A binder for this site had to solve a mixed chemical problem: covering a patch of nonpolar side chains while accommodating the charged residues and exposed backbone around it. The target was a helix-turn-helix transcriptional regulator from Chloroflexota, possibly a single domain of the protein, and the binder was a helical miniprotein of 88 residues. All structures and binding effects described here were computed, and experiments would be needed to confirm them.

Target sequence: MLNWNNPILDQVELGKRIRSARERVGMSQEALAEALGRDQKAMSEYETGKRKVPATDIPTFATILGVPFSYFFEGEFQMDELDQVLLQEFHTLPTTEDKHTALQAVRLISDTVRRHTPSRDE

Starting binder sequence: SPPLTSAELAELALAAAQERFRELFGEEPEAADEEDEEDEDDYEYYEDFLLQAMYQYYSSFQYDALEKGVPMTKESFASFLEDLAAQQ

Folding the sequences together gives this model.
């Protein structure tokens, strides 16, 4: 199940994502550094990729900056109008079970589409 | 238990990654004591391992929980890890 050959996260790209999320919530580097127990120099170096971000800081970044953990690996995907409508419909579902059912339906569709995609025989 | 937030799941995934590293390699390397050190290749590998493993546990668990139709909770994450351990 687990595959350790996933791409290694680029520290420059990780730093850009941290910076973008920090700026979106209107937080200074100093404030973010204080929240993490780091000095501002370390934070500046994280954001430029000059210093490797410790893995132990990533969940804390997610909490402070209000982004999902996957954001740091996948970046911000472009949301079109259909994505927004889908999310609004999802929010109207009254129970966690209903949301689970909706996600399973979407996954069934995506798996079907993926099976009809040409194989990557490499 | 209530469904996990993304950050809560990431914390659990980090703990799983650290445990997995210890299982594979015996013990974790120490962090650098000051600014930077050219002899940090072992620690750099460890950090890269943790990031990769965290993401793998995080995303694989989400996929597994959705396939099984169970909520993402501390309990279902623990069951997921037990199932993985049984597979090696």
């Amino acid at each position: 199940m687990l595959n350790w050959n996933n791409p290694i996260l680029d520290q420059v790209e990780l730093g850009k994502r941290i910076r973008s999320a920090r700026e979106r919530v209107g937080m200074s580097q100093e404030a973010l550094a204080e929240a993490l127990g780091r000095d501002q120099k370390a934070m500046s170096e994280y954001e430029t990729g000059k210093r490797k971000v410790p893995a132990t800081d990533i969940p804390t970044f997610a909490t402070i900056l209000g982004v999902p953990f996957s954001y740091f690996f996948e970046g911000e995907f472009q949301m079109d109008e259909l994505d927004q409508v889908l999310l609004q419909e999802f929010h109207t579902l009254p129970t966690t079970e209903d949301k689970h059912t909706a996600l399973q339906a979407v996954r069934l569709i995506s798996d079907t589409v993926r099976r009809h995609t040409p194989s990557r025989d490499e | 238990s209530p469904p996990l937030t993304s950050a809560e799941l990431a914390e659990l995934a980090l703990a799983a990654a650290q445990e997995r590293f210890r299982e594979l390699f015996g013990e974790e390397p120490e962090a650098a004591d000051e600014e930077d050190e050219e002899d940090e290749d072992d620690y750099e590998y460890y950090e890269d391992f943790l990031l990769q493993a965290m993401y793998q546990y995080y995303s694989s668990f989400q996929y597994d929980a959705l396939e099984k139709g169970v909520p993402m909770t501390k309990e279902s994450f623990a069951s997921f890890l037990e199932d993985l351990a049984a597979q090696q």

In the starting model, the binder's first helix lay against target Pro59, Thr63 and Phe69. Its second helix ran past target Lys52, Ala55 and Phe73, and also reached Trp4 and Arg107. Each trial made replacements in the incumbent, the best design so far, and was judged against it.

Trial 1, p.Tyr57His + p.Val70Ala, left predicted binding about the same. Binder Tyr57 had rested against target Leu2 and Trp4, whereas histidine found no steady partner. Position 70 only grazed target His100 with either side chain. The tyrosine's contacts therefore seemed dispensable, and the starting design remained the incumbent.

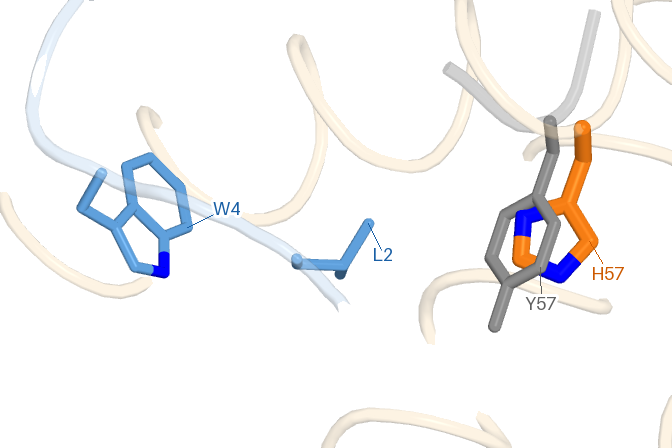
The p.Tyr57His replacement near target Leu2 and Trp4, with the old side chain gray, the new one orange and target residues blue. These views use one predicted model apiece and draw its polar contacts as dashes; only those that persist from model to model count as bonds in the text.

Predicted binding was also little changed in trial 2, p.Glu35Tyr + p.Tyr63Trp. Binder loop position 35 had no lasting contact before or after. Trp63 kept the tyrosine's contact with target Arg107 and added Leu103, but the backbone hydrogen bond to Arg107 disappeared, as did binder Leu66's bond to target Gln104. Gains and losses may have cancelled, and neither replacement was kept.

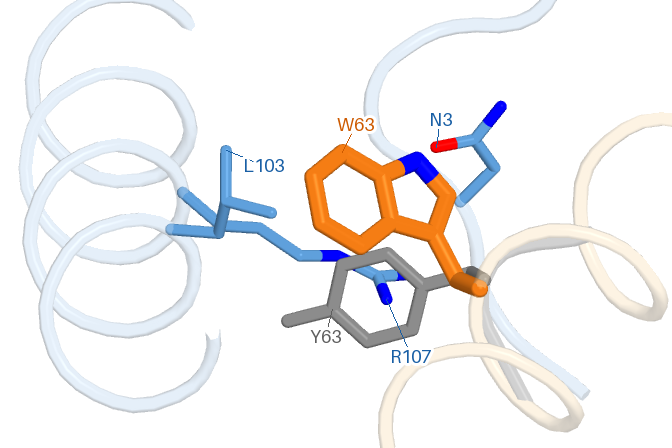
The p.Tyr63Trp replacement near target Asn3, Leu103 and Arg107, with the old binder laid onto the new pose.

In trial 3, p.Tyr55Lys + p.Val70Tyr, predicted binding was weaker. Binder Tyr55 had covered target Phe69, Phe73 and Glu74 and hydrogen-bonded to the glutamate. Lysine retained only Phe73 and formed no salt bridge with Glu74, despite its complementary charge. Position 70 still only brushed the target, so losing the aromatic ring and hydroxyl at 55 was the likelier cause.

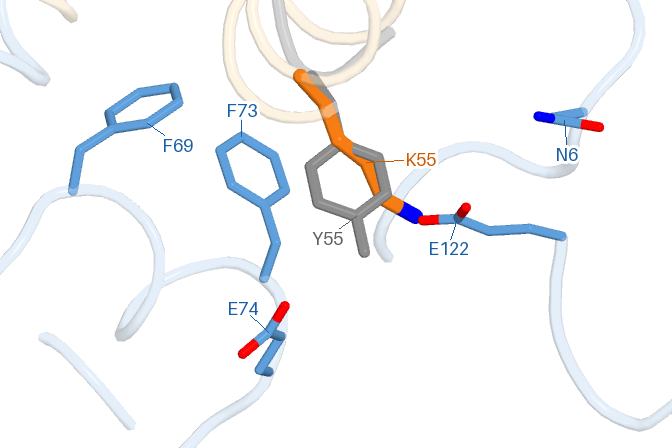
The p.Tyr55Lys replacement with target Asn6, Phe69, Phe73, Glu74 and Glu122.

Trial 4, p.Ala10Gln + p.Leu66Met, made predicted binding much weaker. Binder Gln10 touched target Pro59 and Phe69 as alanine had, but nearby binder Ser6 lost its contact with target Pro68 and its hydrogen bond to the Phe69 backbone. The longer side chain may have pushed the first helix away. Binder Met66 kept target Arg107 but lost Leu103 and Gln104, so either replacement could have contributed.

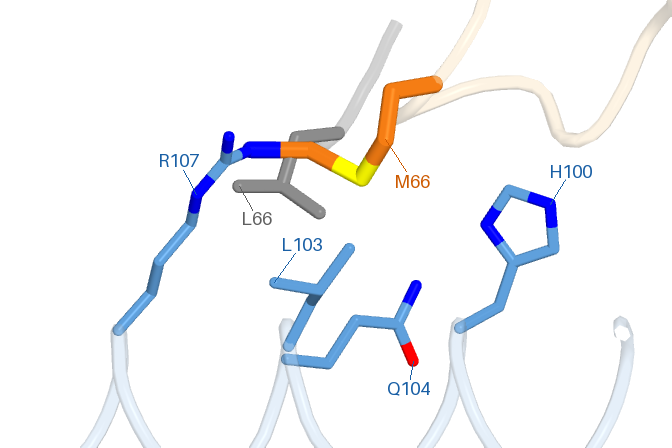
The p.Leu66Met replacement with target His100, Leu103, Gln104 and Arg107.

With p.Ala10Gly + p.Leu66Ala, trial 5 gave stronger predicted binding and a new incumbent. Binder Gly10 scarcely met target Pro59 and Phe69, and binder Ala66 gave up the leucine's hold on target Leu103, Gln104 and Arg107. These diminished contacts did not explain the gain. Removing bulk might have let the helices settle more comfortably, but neither replacement was tested alone.

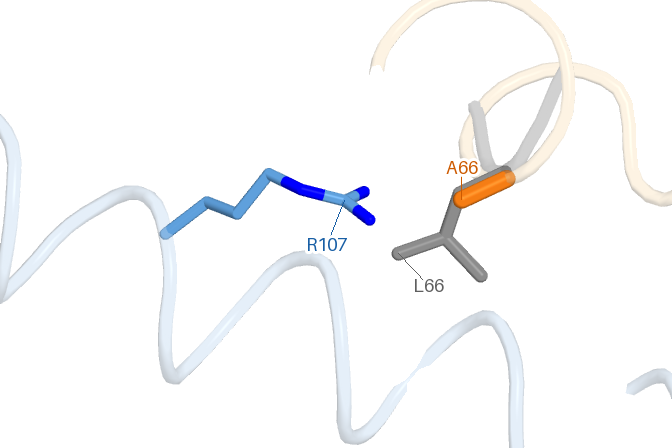
The p.Leu66Ala replacement near target Arg107, with the old binder laid onto the new pose.

Predicted binding became much weaker in trial 6, p.Leu50Asp + p.Glu67Lys, and the variant could not be placed reliably on the target. In the incumbent, binder Leu50 lay against target Ala55, while binder Glu67 skimmed target His100, Gln104 and Arg107. Burying aspartate against a nonpolar surface would be costly, and lysine might repel the arginine, but both explanations remained conjecture.

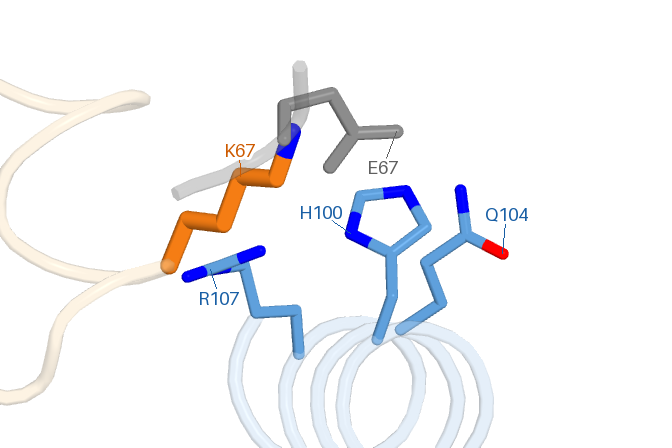
The p.Glu67Lys replacement near target His100, Gln104 and Arg107, with the variant laid onto the earlier design's pose.

Trial 7, p.Gly10Tyr + p.Glu47Ile, likewise gave much weaker predicted binding and no trustworthy model of the complex. Binder Glu47 had touched target Pro54 and hydrogen-bonded to the Ala55 backbone, which an isoleucine side chain cannot do. Tyrosine at binder position 10 may also have crowded target Pro59 and Phe69, consistent with the earlier glutamine result.

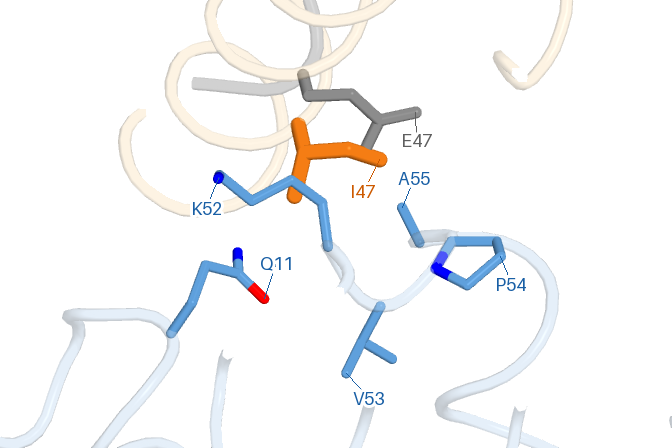
The p.Glu47Ile replacement with target Gln11, Lys52, Val53, Pro54 and Ala55.

For trial 8, p.Leu51Tyr + p.Met54Ser, predicted binding was stronger, and both replacements were carried forward. Binder Tyr51 preserved the leucine's contacts with target Leu9 and Ala55, exchanged Phe73 for Ile58, and hydrogen-bonded to the backbone of target Val53. Tyrosine can cover nonpolar surface while its hydroxyl satisfies an exposed peptide group. Binder Ser54 surrendered most of the methionine's contact with target Ala55, Ile58, Phe69 and Phe73, perhaps making room for the ring.

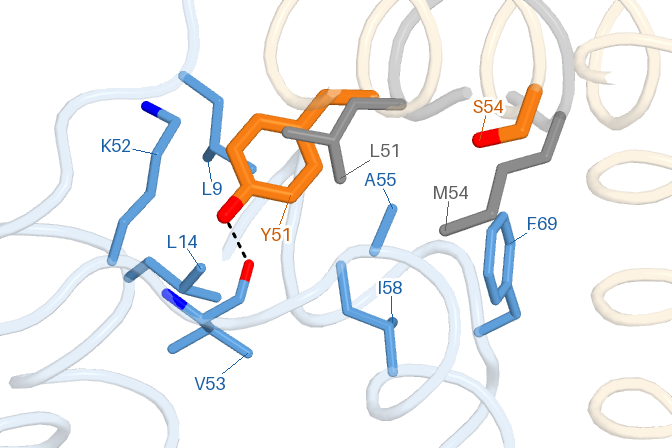
The p.Leu51Tyr + p.Met54Ser replacements with target Leu9, Leu14, Lys52, Val53, Ala55, Ile58 and Phe69.

Trial 9, p.Glu44Asp + p.Phe80Leu, made no appreciable difference to predicted binding and was set aside. The shorter acid at binder position 44 still touched target Lys52, and position 80, in the binder's third helix, had no steady target contact in either form.

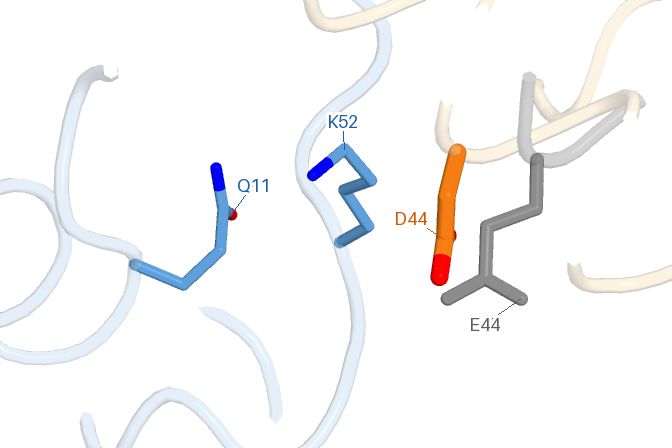
The p.Glu44Asp replacement with target Gln11 and Lys52.

Trial 10, p.Leu14Val + p.Glu47Gln, produced stronger predicted binding and became the incumbent. Binder Leu14 had met target Ala55 and Pro59; the compact valine added Thr56 and Phe69, suggesting a closer fit. Binder Gln47 retained the glutamate's contacts with target Lys52 and Pro54 and its hydrogen bond to the Ala55 backbone, so that bond apparently needed no charge. Binder Gln56 also gained a hydrogen bond to target Asn6. The share owed to each replacement was unresolved.

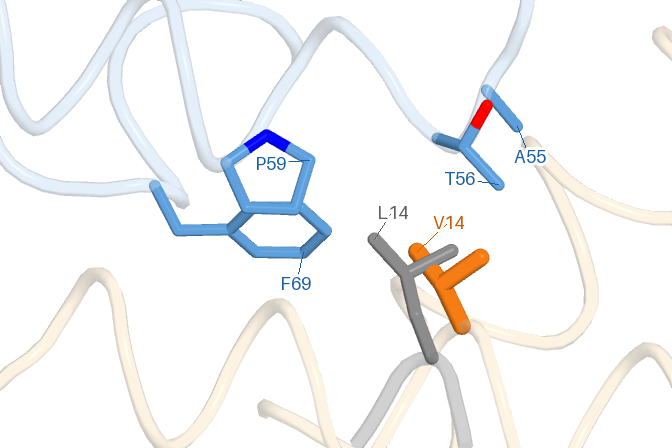
The p.Leu14Val replacement with target Ala55, Thr56, Pro59 and Phe69.

Predicted binding held roughly steady in trial 11, p.Glu44Lys + p.Gln88Glu, and the incumbent stood. Binder position 44 touched target Lys52 even with its charge reversed, which argued against an important electrostatic role. The binder's terminal residue stayed clear of the target, and the bond from binder Gln56 to target Asn6 vanished without evident cost.

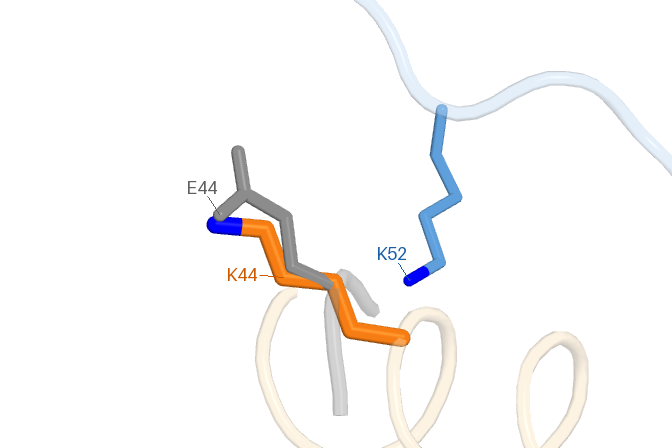
The p.Glu44Lys replacement beside target Lys52.

In trial 12, p.Tyr51Leu + p.Ala66Leu, predicted binding was weaker. Both positions had returned to their starting residues. Binder Leu51 touched target Ala55, Ile58 and Phe73 but lost Leu9, Lys52 and the hydrogen bond to the Val53 backbone. Binder Leu66 recovered its contacts with target Leu103, Gln104 and Arg107, yet these did not offset the loss. The result supported tyrosine at 51, although leucine at 66 might itself have been unfavorable.

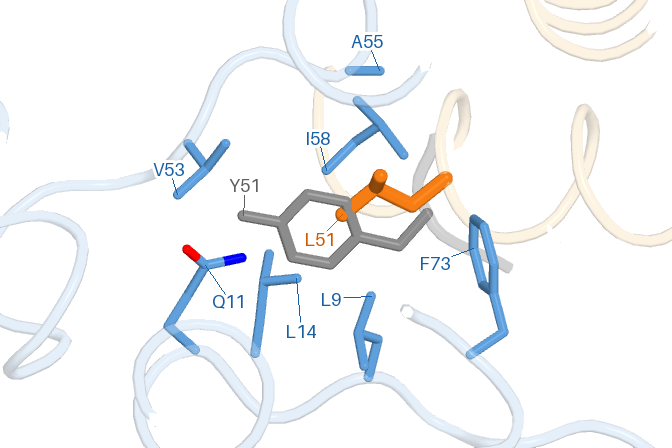
The p.Tyr51Leu replacement with target Leu9, Gln11, Leu14, Val53, Ala55, Ile58 and Phe73.

Trial 13, p.Asp48Ile + p.Tyr55Ile, also led to weaker predicted binding. Binder Asp48 had formed a salt bridge with target Lys52, whereas isoleucine merely grazed Leu9. Binder Ile55 met target Phe69, Ser70, Phe73 and Phe77 but lost the hydrogen bond to Glu74. The binder shifted, and its Glu40 paired with target Lys52 instead. The new contacts apparently could not substitute for the original polar pairings.

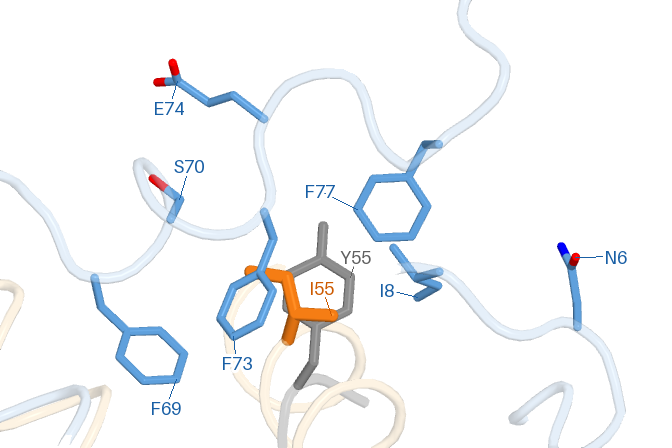
The p.Tyr55Ile replacement with target Asn6, Ile8, Phe69, Ser70, Phe73, Glu74 and Phe77.

Trial 14, p.Glu44Asp + p.Gln52Ser, left predicted binding essentially unchanged and was not adopted. Binder Asp44 again touched target Lys52. At binder position 52, serine, like glutamine, only skirted the target's N-terminal loop around Trp4, Asn6 and Ile8.

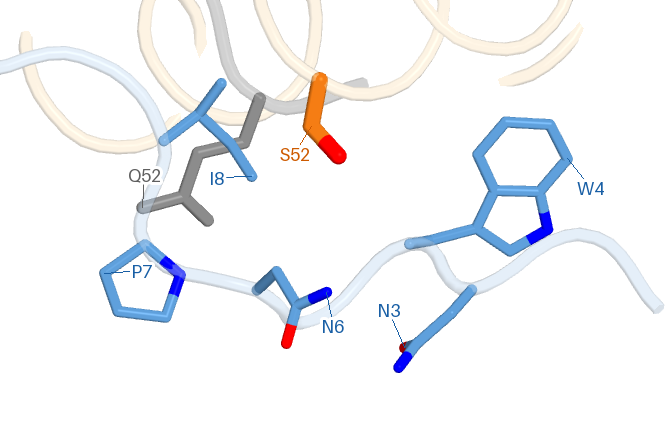
The p.Gln52Ser replacement with target Asn3, Trp4, Asn6, Pro7 and Ile8.

The pair p.Ala53Thr + p.Gln56His gave similar predicted binding in trial 15, so the incumbent stayed. Binder position 53 lost its faint contact with target Trp4, and binder His56 did not preserve the hydrogen bond to target Asn6. That bond, probably exposed to competing water, again seemed to matter little.

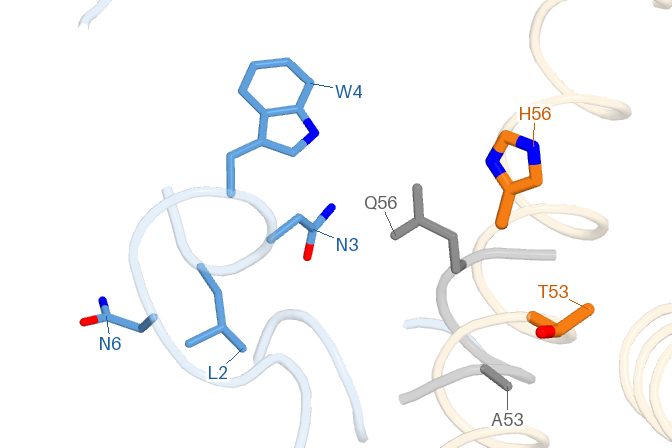
The p.Ala53Thr + p.Gln56His replacements with target Leu2, Asn3, Trp4 and Asn6.

Nor did predicted binding move appreciably in trial 16, p.Ala53Phe + p.Gln87Met. Binder Phe53 reached target Leu2, where alanine had only brushed Trp4, and binder position 87 made no lasting contact either way. Extra nonpolar contact with this loop brought no evident benefit, and the pair was dropped.

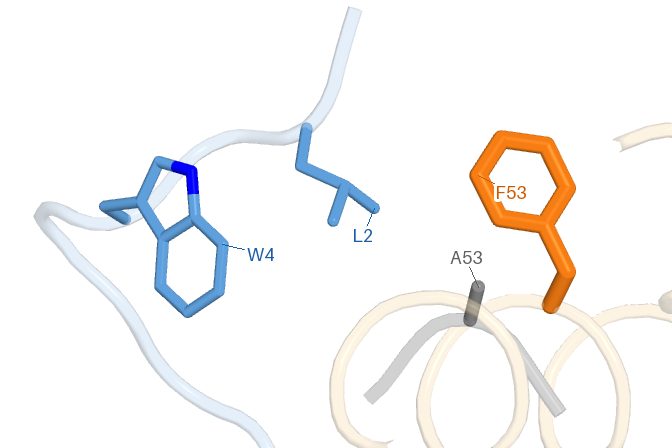
The p.Ala53Phe replacement with target Leu2 and Trp4.

Trial 17, p.Glu34Gly + p.Glu44Asp, returned about the same predicted binding and was not retained. Binder loop position 34 had no steady partner before or after, and Asp44 kept the glutamate's contact with target Lys52.

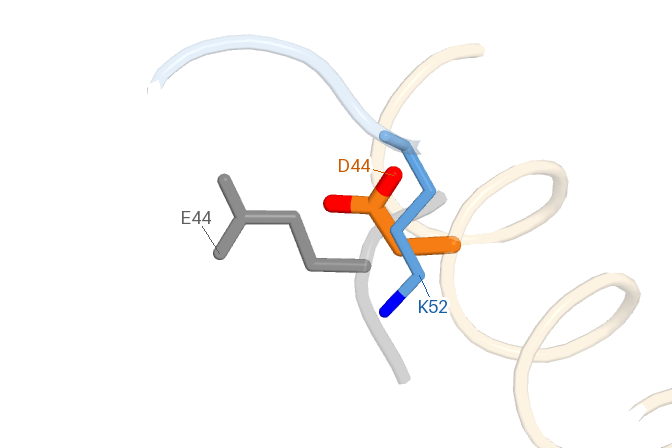
The p.Glu44Asp replacement beside target Lys52.

The best design was therefore the incumbent from trial 10, carrying p.Ala10Gly + p.Leu14Val + p.Glu47Gln + p.Leu51Tyr + p.Met54Ser + p.Leu66Ala. Its predicted binding was much stronger than that of the starting design, and its interface was modelled with confidence.

Final binder sequence: SPPLTSAELGELAVAAAQERFRELFGEEPEAADEEDEEDEDDYEYYQDFLYQASYQYYSSFQYDAAEKGVPMTKESFASFLEDLAAQQ

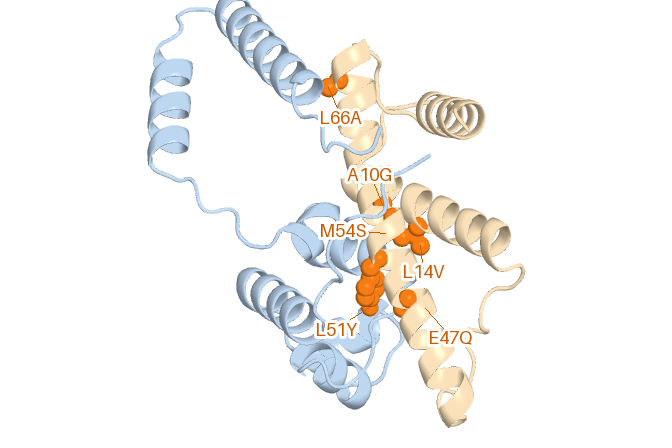
The whole final complex, with the target pale blue, the binder pale orange and side chains that differ from the start shown as orange spheres.

With the caution that replacements were always tested in pairs, the predictions favored a close fit to the target's nonpolar patch, secured by polar contacts at its rim. On the binder's first helix, this meant minimal bulk at 10 and a compact hydrophobic residue at 14, facing target Pro59 and Phe69, with binder Ser6 bonded to the Phe69 backbone. On the second helix, it meant a hydrogen-bonding side chain at 47 and a nonpolar one at 50, both for target Ala55, and an acid at 48 for target Lys52. Tyrosines at binder positions 51 and 55 combined nonpolar contact with hydrogen bonds to the target's Val53 backbone and Glu74, respectively, while small residues sufficed at binder positions 54 and 66.

Binder position 44 tolerated either charge, and contacts with the target's N-terminal loop or the helix bearing Arg107 offered little predicted reward. The changes to avoid in the binder were those that accompanied weaker predicted binding: bulk at 10, charge at 50 together with lysine at 67, purely hydrophobic side chains at 47 or 48, and loss of the tyrosine at 51 or 55.